# Minibinder mutations at an ester cyclase interface

The target was an ester cyclase. Its binding site consisted of a partly hydrophobic helix and the neighbouring loops, faced by a 66-residue minibinder with two main helices. All structures and outcomes here were computed, and none was tested experimentally.

Target sequence: MATATEKNAALLRTAYQRLQSGDLDACVELLTENFIANVPGTPDPLHGREIWRLGAQAMLEGFPDLQVDVEDMFSVHDKVAVRVHFRGTHQGTFQGVAATHRPVGFRSIELYRIEGDRIAEEWVAPDLMSLMQQISPPSGP

Starting binder: SKSNLSDKTIKDLIAFMSYMLRQFKMNNPGGAEEAVADFKRKAFKILKKAFGGDEKKAREALAQVN

Each round mutated the parent, meaning the best binder so far, and was judged against it.

## Helix 1 and the target loops

Round 1 introduced F24V, and engagement with the target was predicted to be greatly enhanced. Near the end of binder helix 1, both phenylalanine and valine rested against target Q95 and G96, so the contacts alone did not explain the gain. The smaller side chain may have fitted more comfortably against this loop. F24V was carried forward.

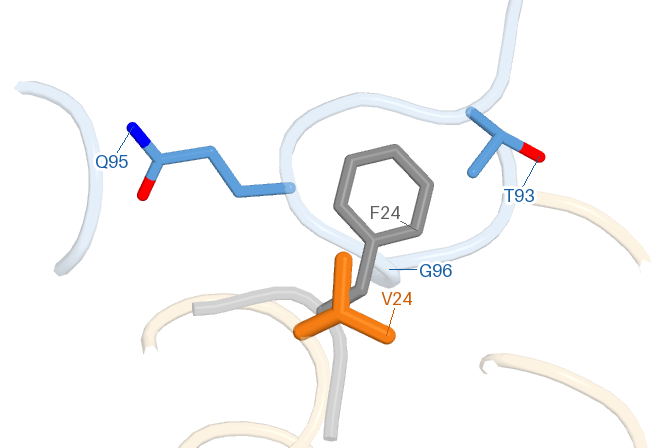
F24V beside target T93, Q95 and G96, with the old side chain gray, the new one orange and target residues blue. In every panel, a dashed line is a polar contact in that particular model; a bond that most other predictions lack is treated as absent in the text.

Following K8Q+Y19L in round 2, the target was expected to be bound about as well as by the parent. In helix 1, Q8 kept the lysine's contact with target H47, while L19 retained target G41 but lost T42. The pair was not kept.

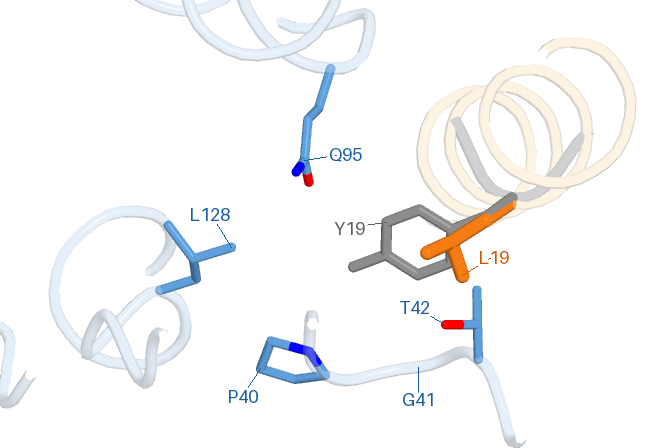
Y19L with target P40, G41, T42, Q95 and L128.

Round 3 tested K8Q alone, and the computed verdict was an equivalent binder. Lysine and glutamine both lay against target H47, suggesting that this contact did not need a positive charge. The parent stayed.

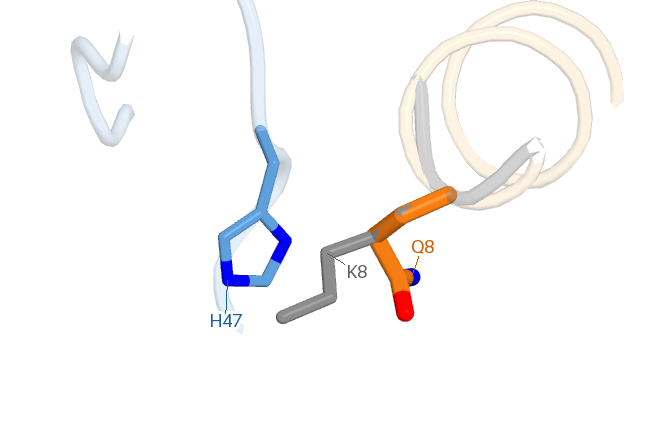
K8Q beside target H47.

M17W, in round 4, was a predicted setback. Tryptophan touched target L54 from the middle of helix 1, as methionine had, but binder F16 lost target I51, and binder I46 lost target L54 and Q57. The rigid indole probably disturbed packing that a flexible methionine allowed. M17 was retained.

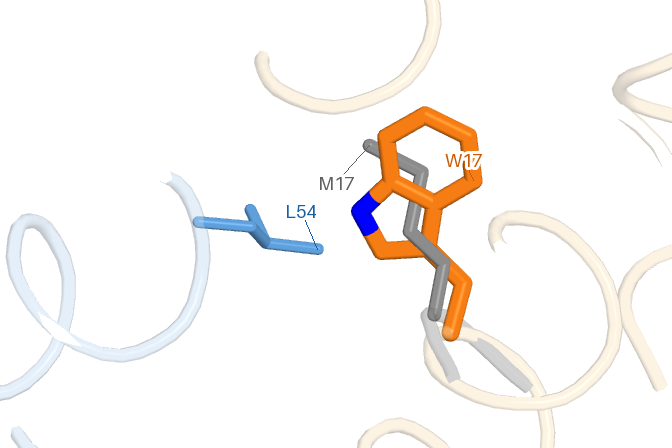
M17W beside target L54.

In round 5, D12F+L13A appeared highly unfavorable to modelled binding. In the parent's helix 1, D12 had packed against target L46 and hydrogen-bonded to the backbone and side chain of H47, while L13 had covered target E50 and I51. The variant could not be placed reliably on the target and was dropped. Losing the polar group, the leucine's packing or both could have been responsible.

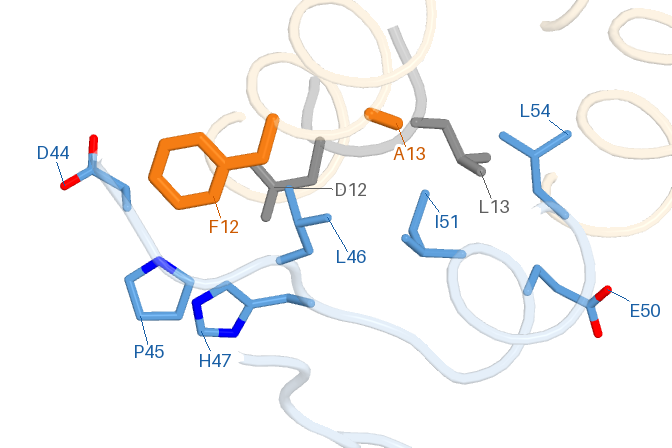
D12F+L13A with target D44, P45, L46, H47, E50, I51 and L54.

## The N-terminal loop and the face of helix 1

With L5V in round 6, engagement was predicted to be preserved. In the binder's N-terminal loop, leucine had only grazed target E50, whereas valine packed against it. The fuller contact brought no clear benefit, so the parent stood.

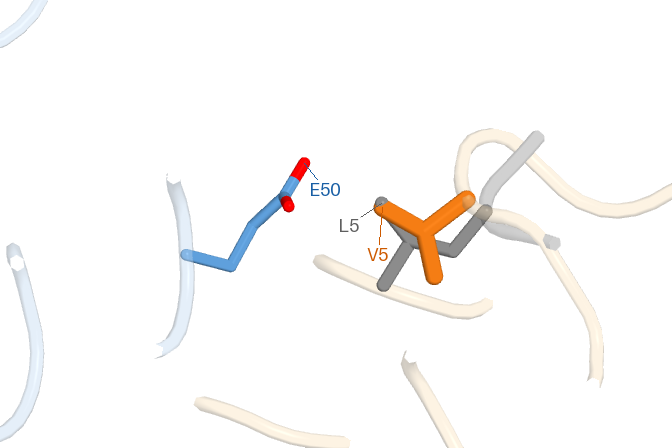
L5V beside target E50.

After D12I in round 7, the target was expected to be bound far more weakly than by the parent. No dependable bound arrangement emerged, and the mutation was discarded. Isoleucine's side chain cannot form the hydrogen bonds that aspartate made to target H47, which probably helped position helix 1. A hydrophobic replacement here was thus damaging even with binder L13 intact.

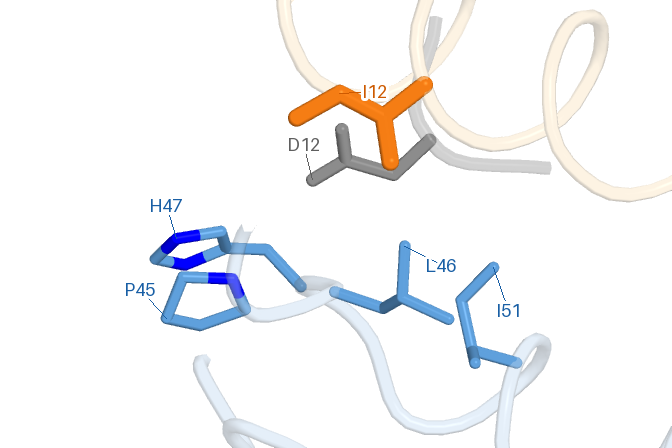
D12I with target P45, L46, H47 and I51.

For L5A in round 8, the computed verdict was an impaired binder. Leucine's light touch on target E50 gave way to no persistent contact. Since valine had been tolerated, this loop position seemed to need more side chain than a methyl group. L5 stayed.

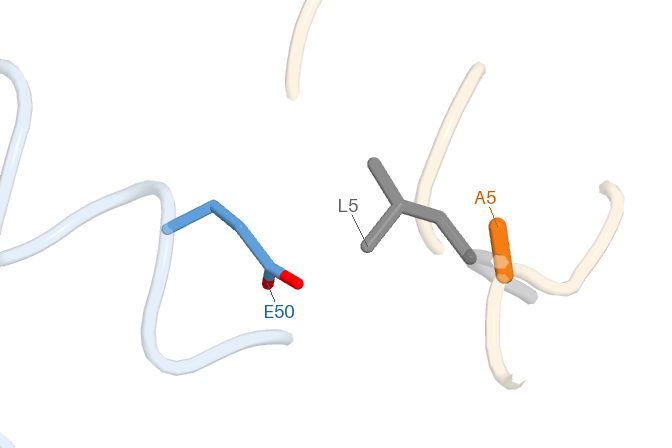
L5A beside target E50.

Y19W, in round 9, was predicted to be a wash. Like leucine earlier, tryptophan kept target G41 and gave up T42, suggesting that neither the tyrosine hydroxyl nor the T42 contact was essential. The parent was unchanged.

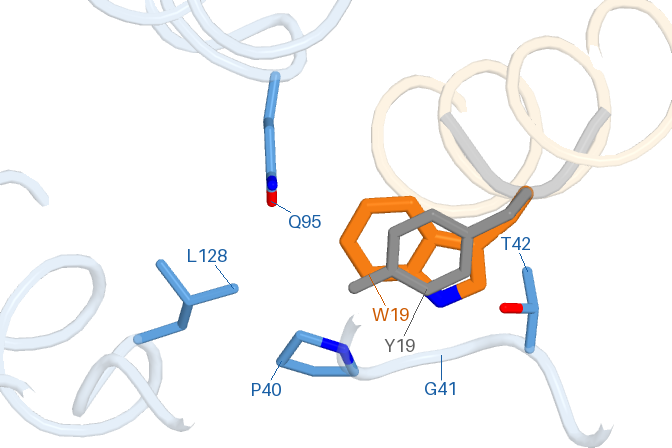
Y19W with target P40, G41, T42, Q95 and L128.

## Helix 2 and the contact with target H47

In round 10, K42R seemed inconsequential for modelled binding. From binder helix 2, arginine packed against target E61 and formed a salt bridge with it, just as lysine had. Either positive side chain apparently suited that carboxylate, and K42 remained.

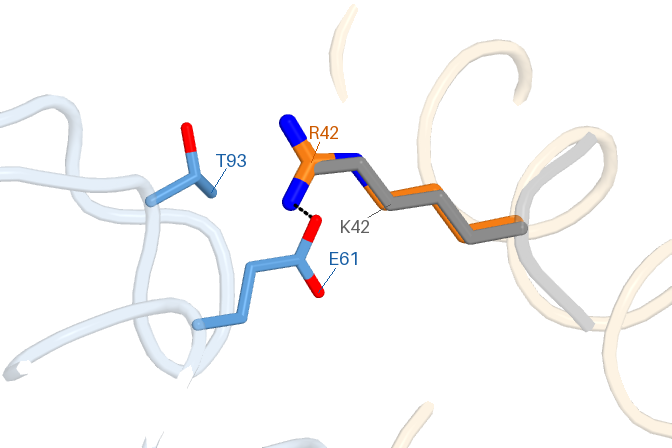
K42R with target E61 and T93.

When the binder took on I46A in round 11, its predicted engagement was enhanced. Isoleucine in helix 2 had leaned on target L54 and Q57. Alanine only brushed L54, while binder K49 gained packing against target R53. Removing a β-branched side chain may have favored the helix or eased an awkward fit. I46A joined F24V in the parent.

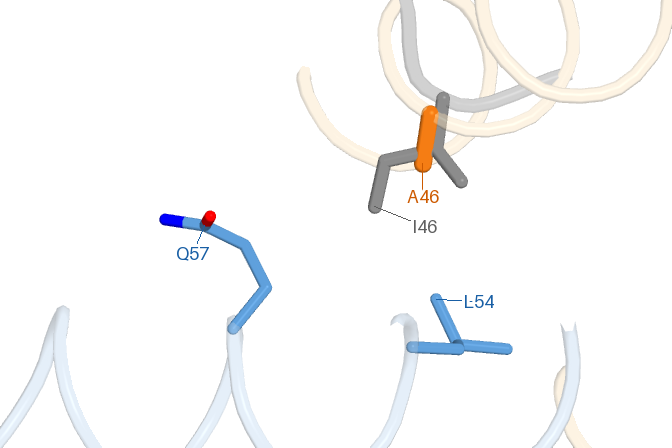
I46A with target L54 and Q57.

Following K8Q+E34A in round 12, binding was expected to match the new parent's. Binder position 8 still touched target H47, and binder position 34, in helix 2, had no lasting target contact as either glutamate or alanine. Neither mutation was adopted.

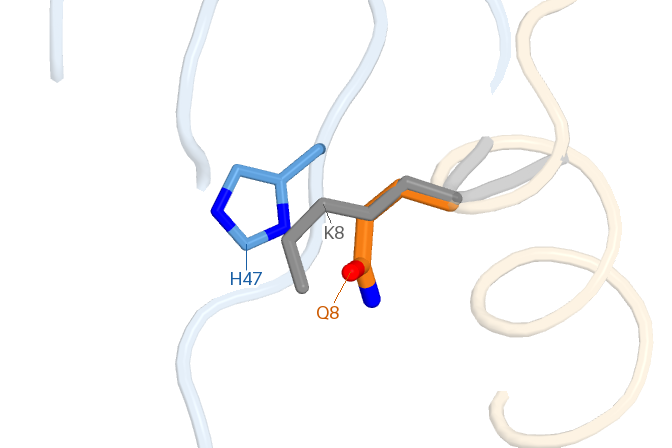
K8Q, from K8Q+E34A, beside target H47.

Round 13 placed K8Q alone in this parent, and the computed verdict was an equivalent binder. Glutamine again took over the lysine's packing against target H47, and the parent was left as it was.

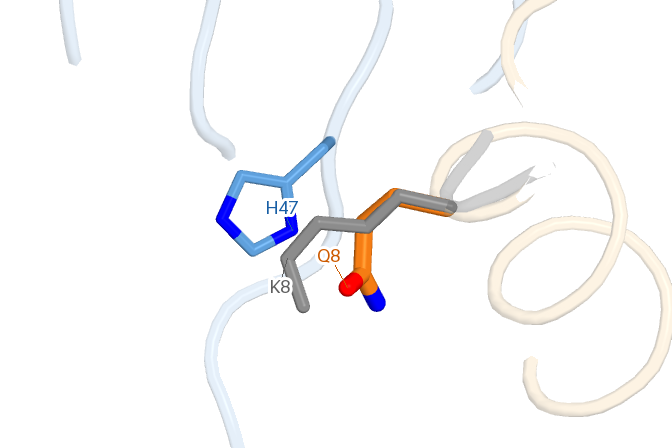
The single mutation K8Q beside target H47.

K8Q+A46F, in round 14, was a predicted improvement. Q8 stayed against target H47, while F46 spread across target R53, L54 and Q57, where alanine had scarcely reached L54. Binder L13 also gained target L54. Binder T9 stopped packing against target H47, and binder K49 lost both a salt bridge to target D25 and a potentially repulsive approach to target R53.

Because K8Q alone had been neutral in the same parent, the gain pointed to A46F. Both alanine and phenylalanine had now outperformed isoleucine, so shape probably mattered more than size. Neither is β-branched, and the flat ring could also cover the leucine and the aliphatic stems of its polar neighbours. Both mutations were carried forward.

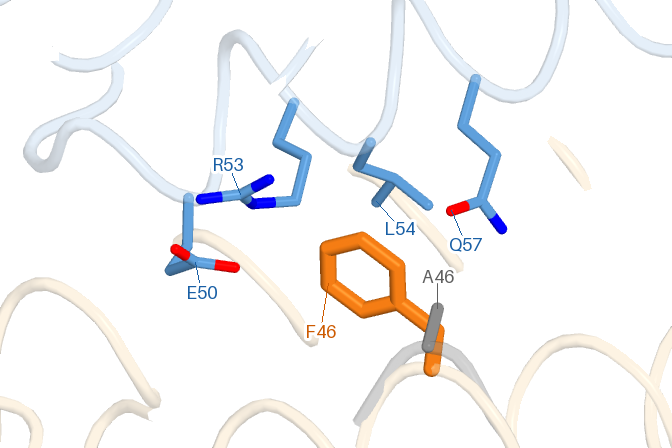
A46F with target E50, R53, L54 and Q57.

## The centre of the interface and its rim

In round 15, D12N appeared to make little difference to modelled binding. Asparagine kept the packing against target L46 and the hydrogen bond to the H47 backbone, losing the bond to that residue's side chain. Set beside D12I, this suggested that the backbone bond mattered more than the negative charge. D12 stayed.

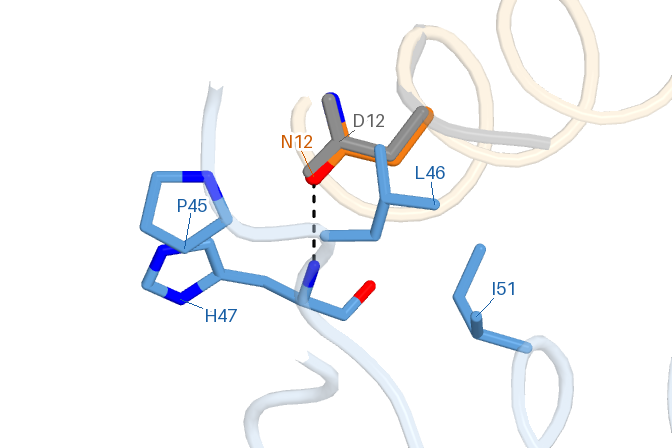
D12N with target P45, L46, H47 and I51.

With L5R+L13V in round 16, engagement was predicted to be impaired. Arginine in the binder's loop met target N34 instead of skimming E50. In helix 1, valine reached only target I51, where leucine had also covered E50 and L54. Thinner hydrophobic packing was a plausible cause, but neither mutation was tested alone. Both were dropped.

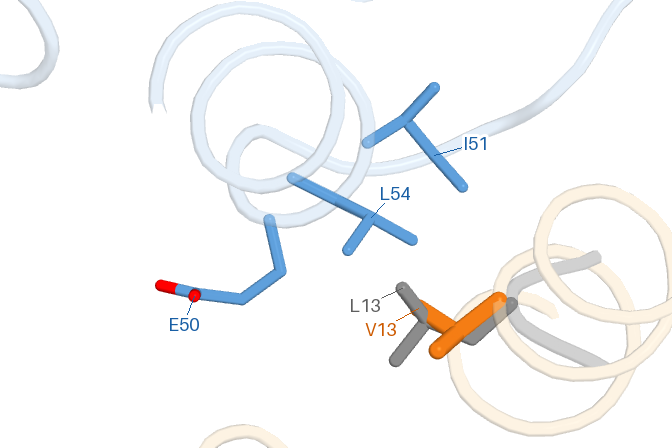
L13V with target E50, I51 and L54.

After D38Q in round 17, the target was expected to be bound about as well as before. Aspartate in helix 2 had made no stable target contact in the parent, and glutamine just reached target T93. So marginal a contact apparently added little, and D38 remained.

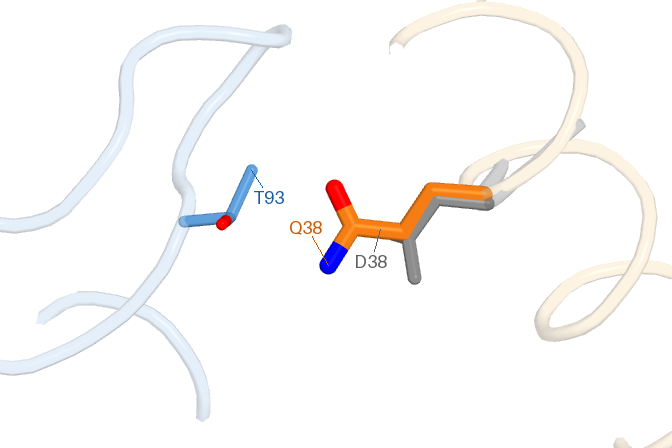
D38Q beside target T93.

For F16L in round 18, the computed verdict was an equivalent binder. Phenylalanine in the middle of helix 1 had nestled among target V39, L46, I51, L54 and G55, whereas leucine kept only L46 and L54. The contacts did not explain why this loss was tolerated, although the remaining hydrophobic packing may have sufficed. F16 was retained.

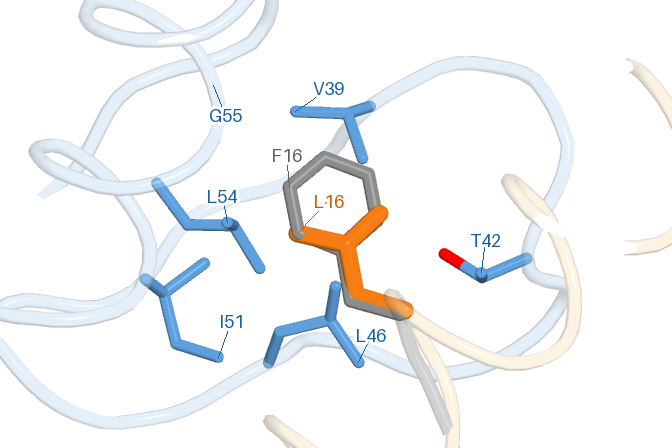
F16L with target V39, T42, L46, I51, L54 and G55.

## The whole interface

The best design was the round 14 variant, which differed from the start by K8Q+F24V+I46F. It had a confidently modelled interface and was predicted to bind far better than the starting binder.

Final binder: SKSNLSDQTIKDLIAFMSYMLRQVKMNNPGGAEEAVADFKRKAFKFLKKAFGGDEKKAREALAQVN

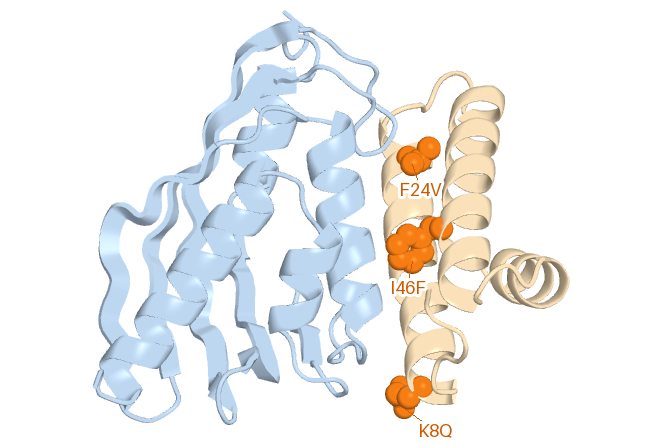
The final complex, with the target pale blue, the binder pale orange and side chains that differ from the start as orange spheres.

The predictions favored a hydrophobic centre over target L46, I51 and L54, flanked by polar contacts to the loops. Binder L13, F16, M17 and M20 supplied that centre, with leucine acceptable at 16. Phenylalanine did best at binder position 46, extending the packing along the target helix.

At one end, binder position 12 called for a small hydrogen-bonding side chain, aspartate or asparagine, to meet the backbone of target H47. At the other, compact valine at binder position 24 was strongly preferred to phenylalanine against target Q95 and G96. Binder T9, N27 and N28 also hydrogen-bonded to the target backbone but were never varied. Lysine or arginine at binder position 42 paired with target E61, and binder positions 8, 19, 34 and 38 tolerated the substitutions tried.

In the binder, the predictions argued most strongly against a hydrophobic residue at 12 or a return to phenylalanine at 24. They also disfavored tryptophan at 17, alanine at 5, isoleucine at 46 and both double mutants that shortened L13.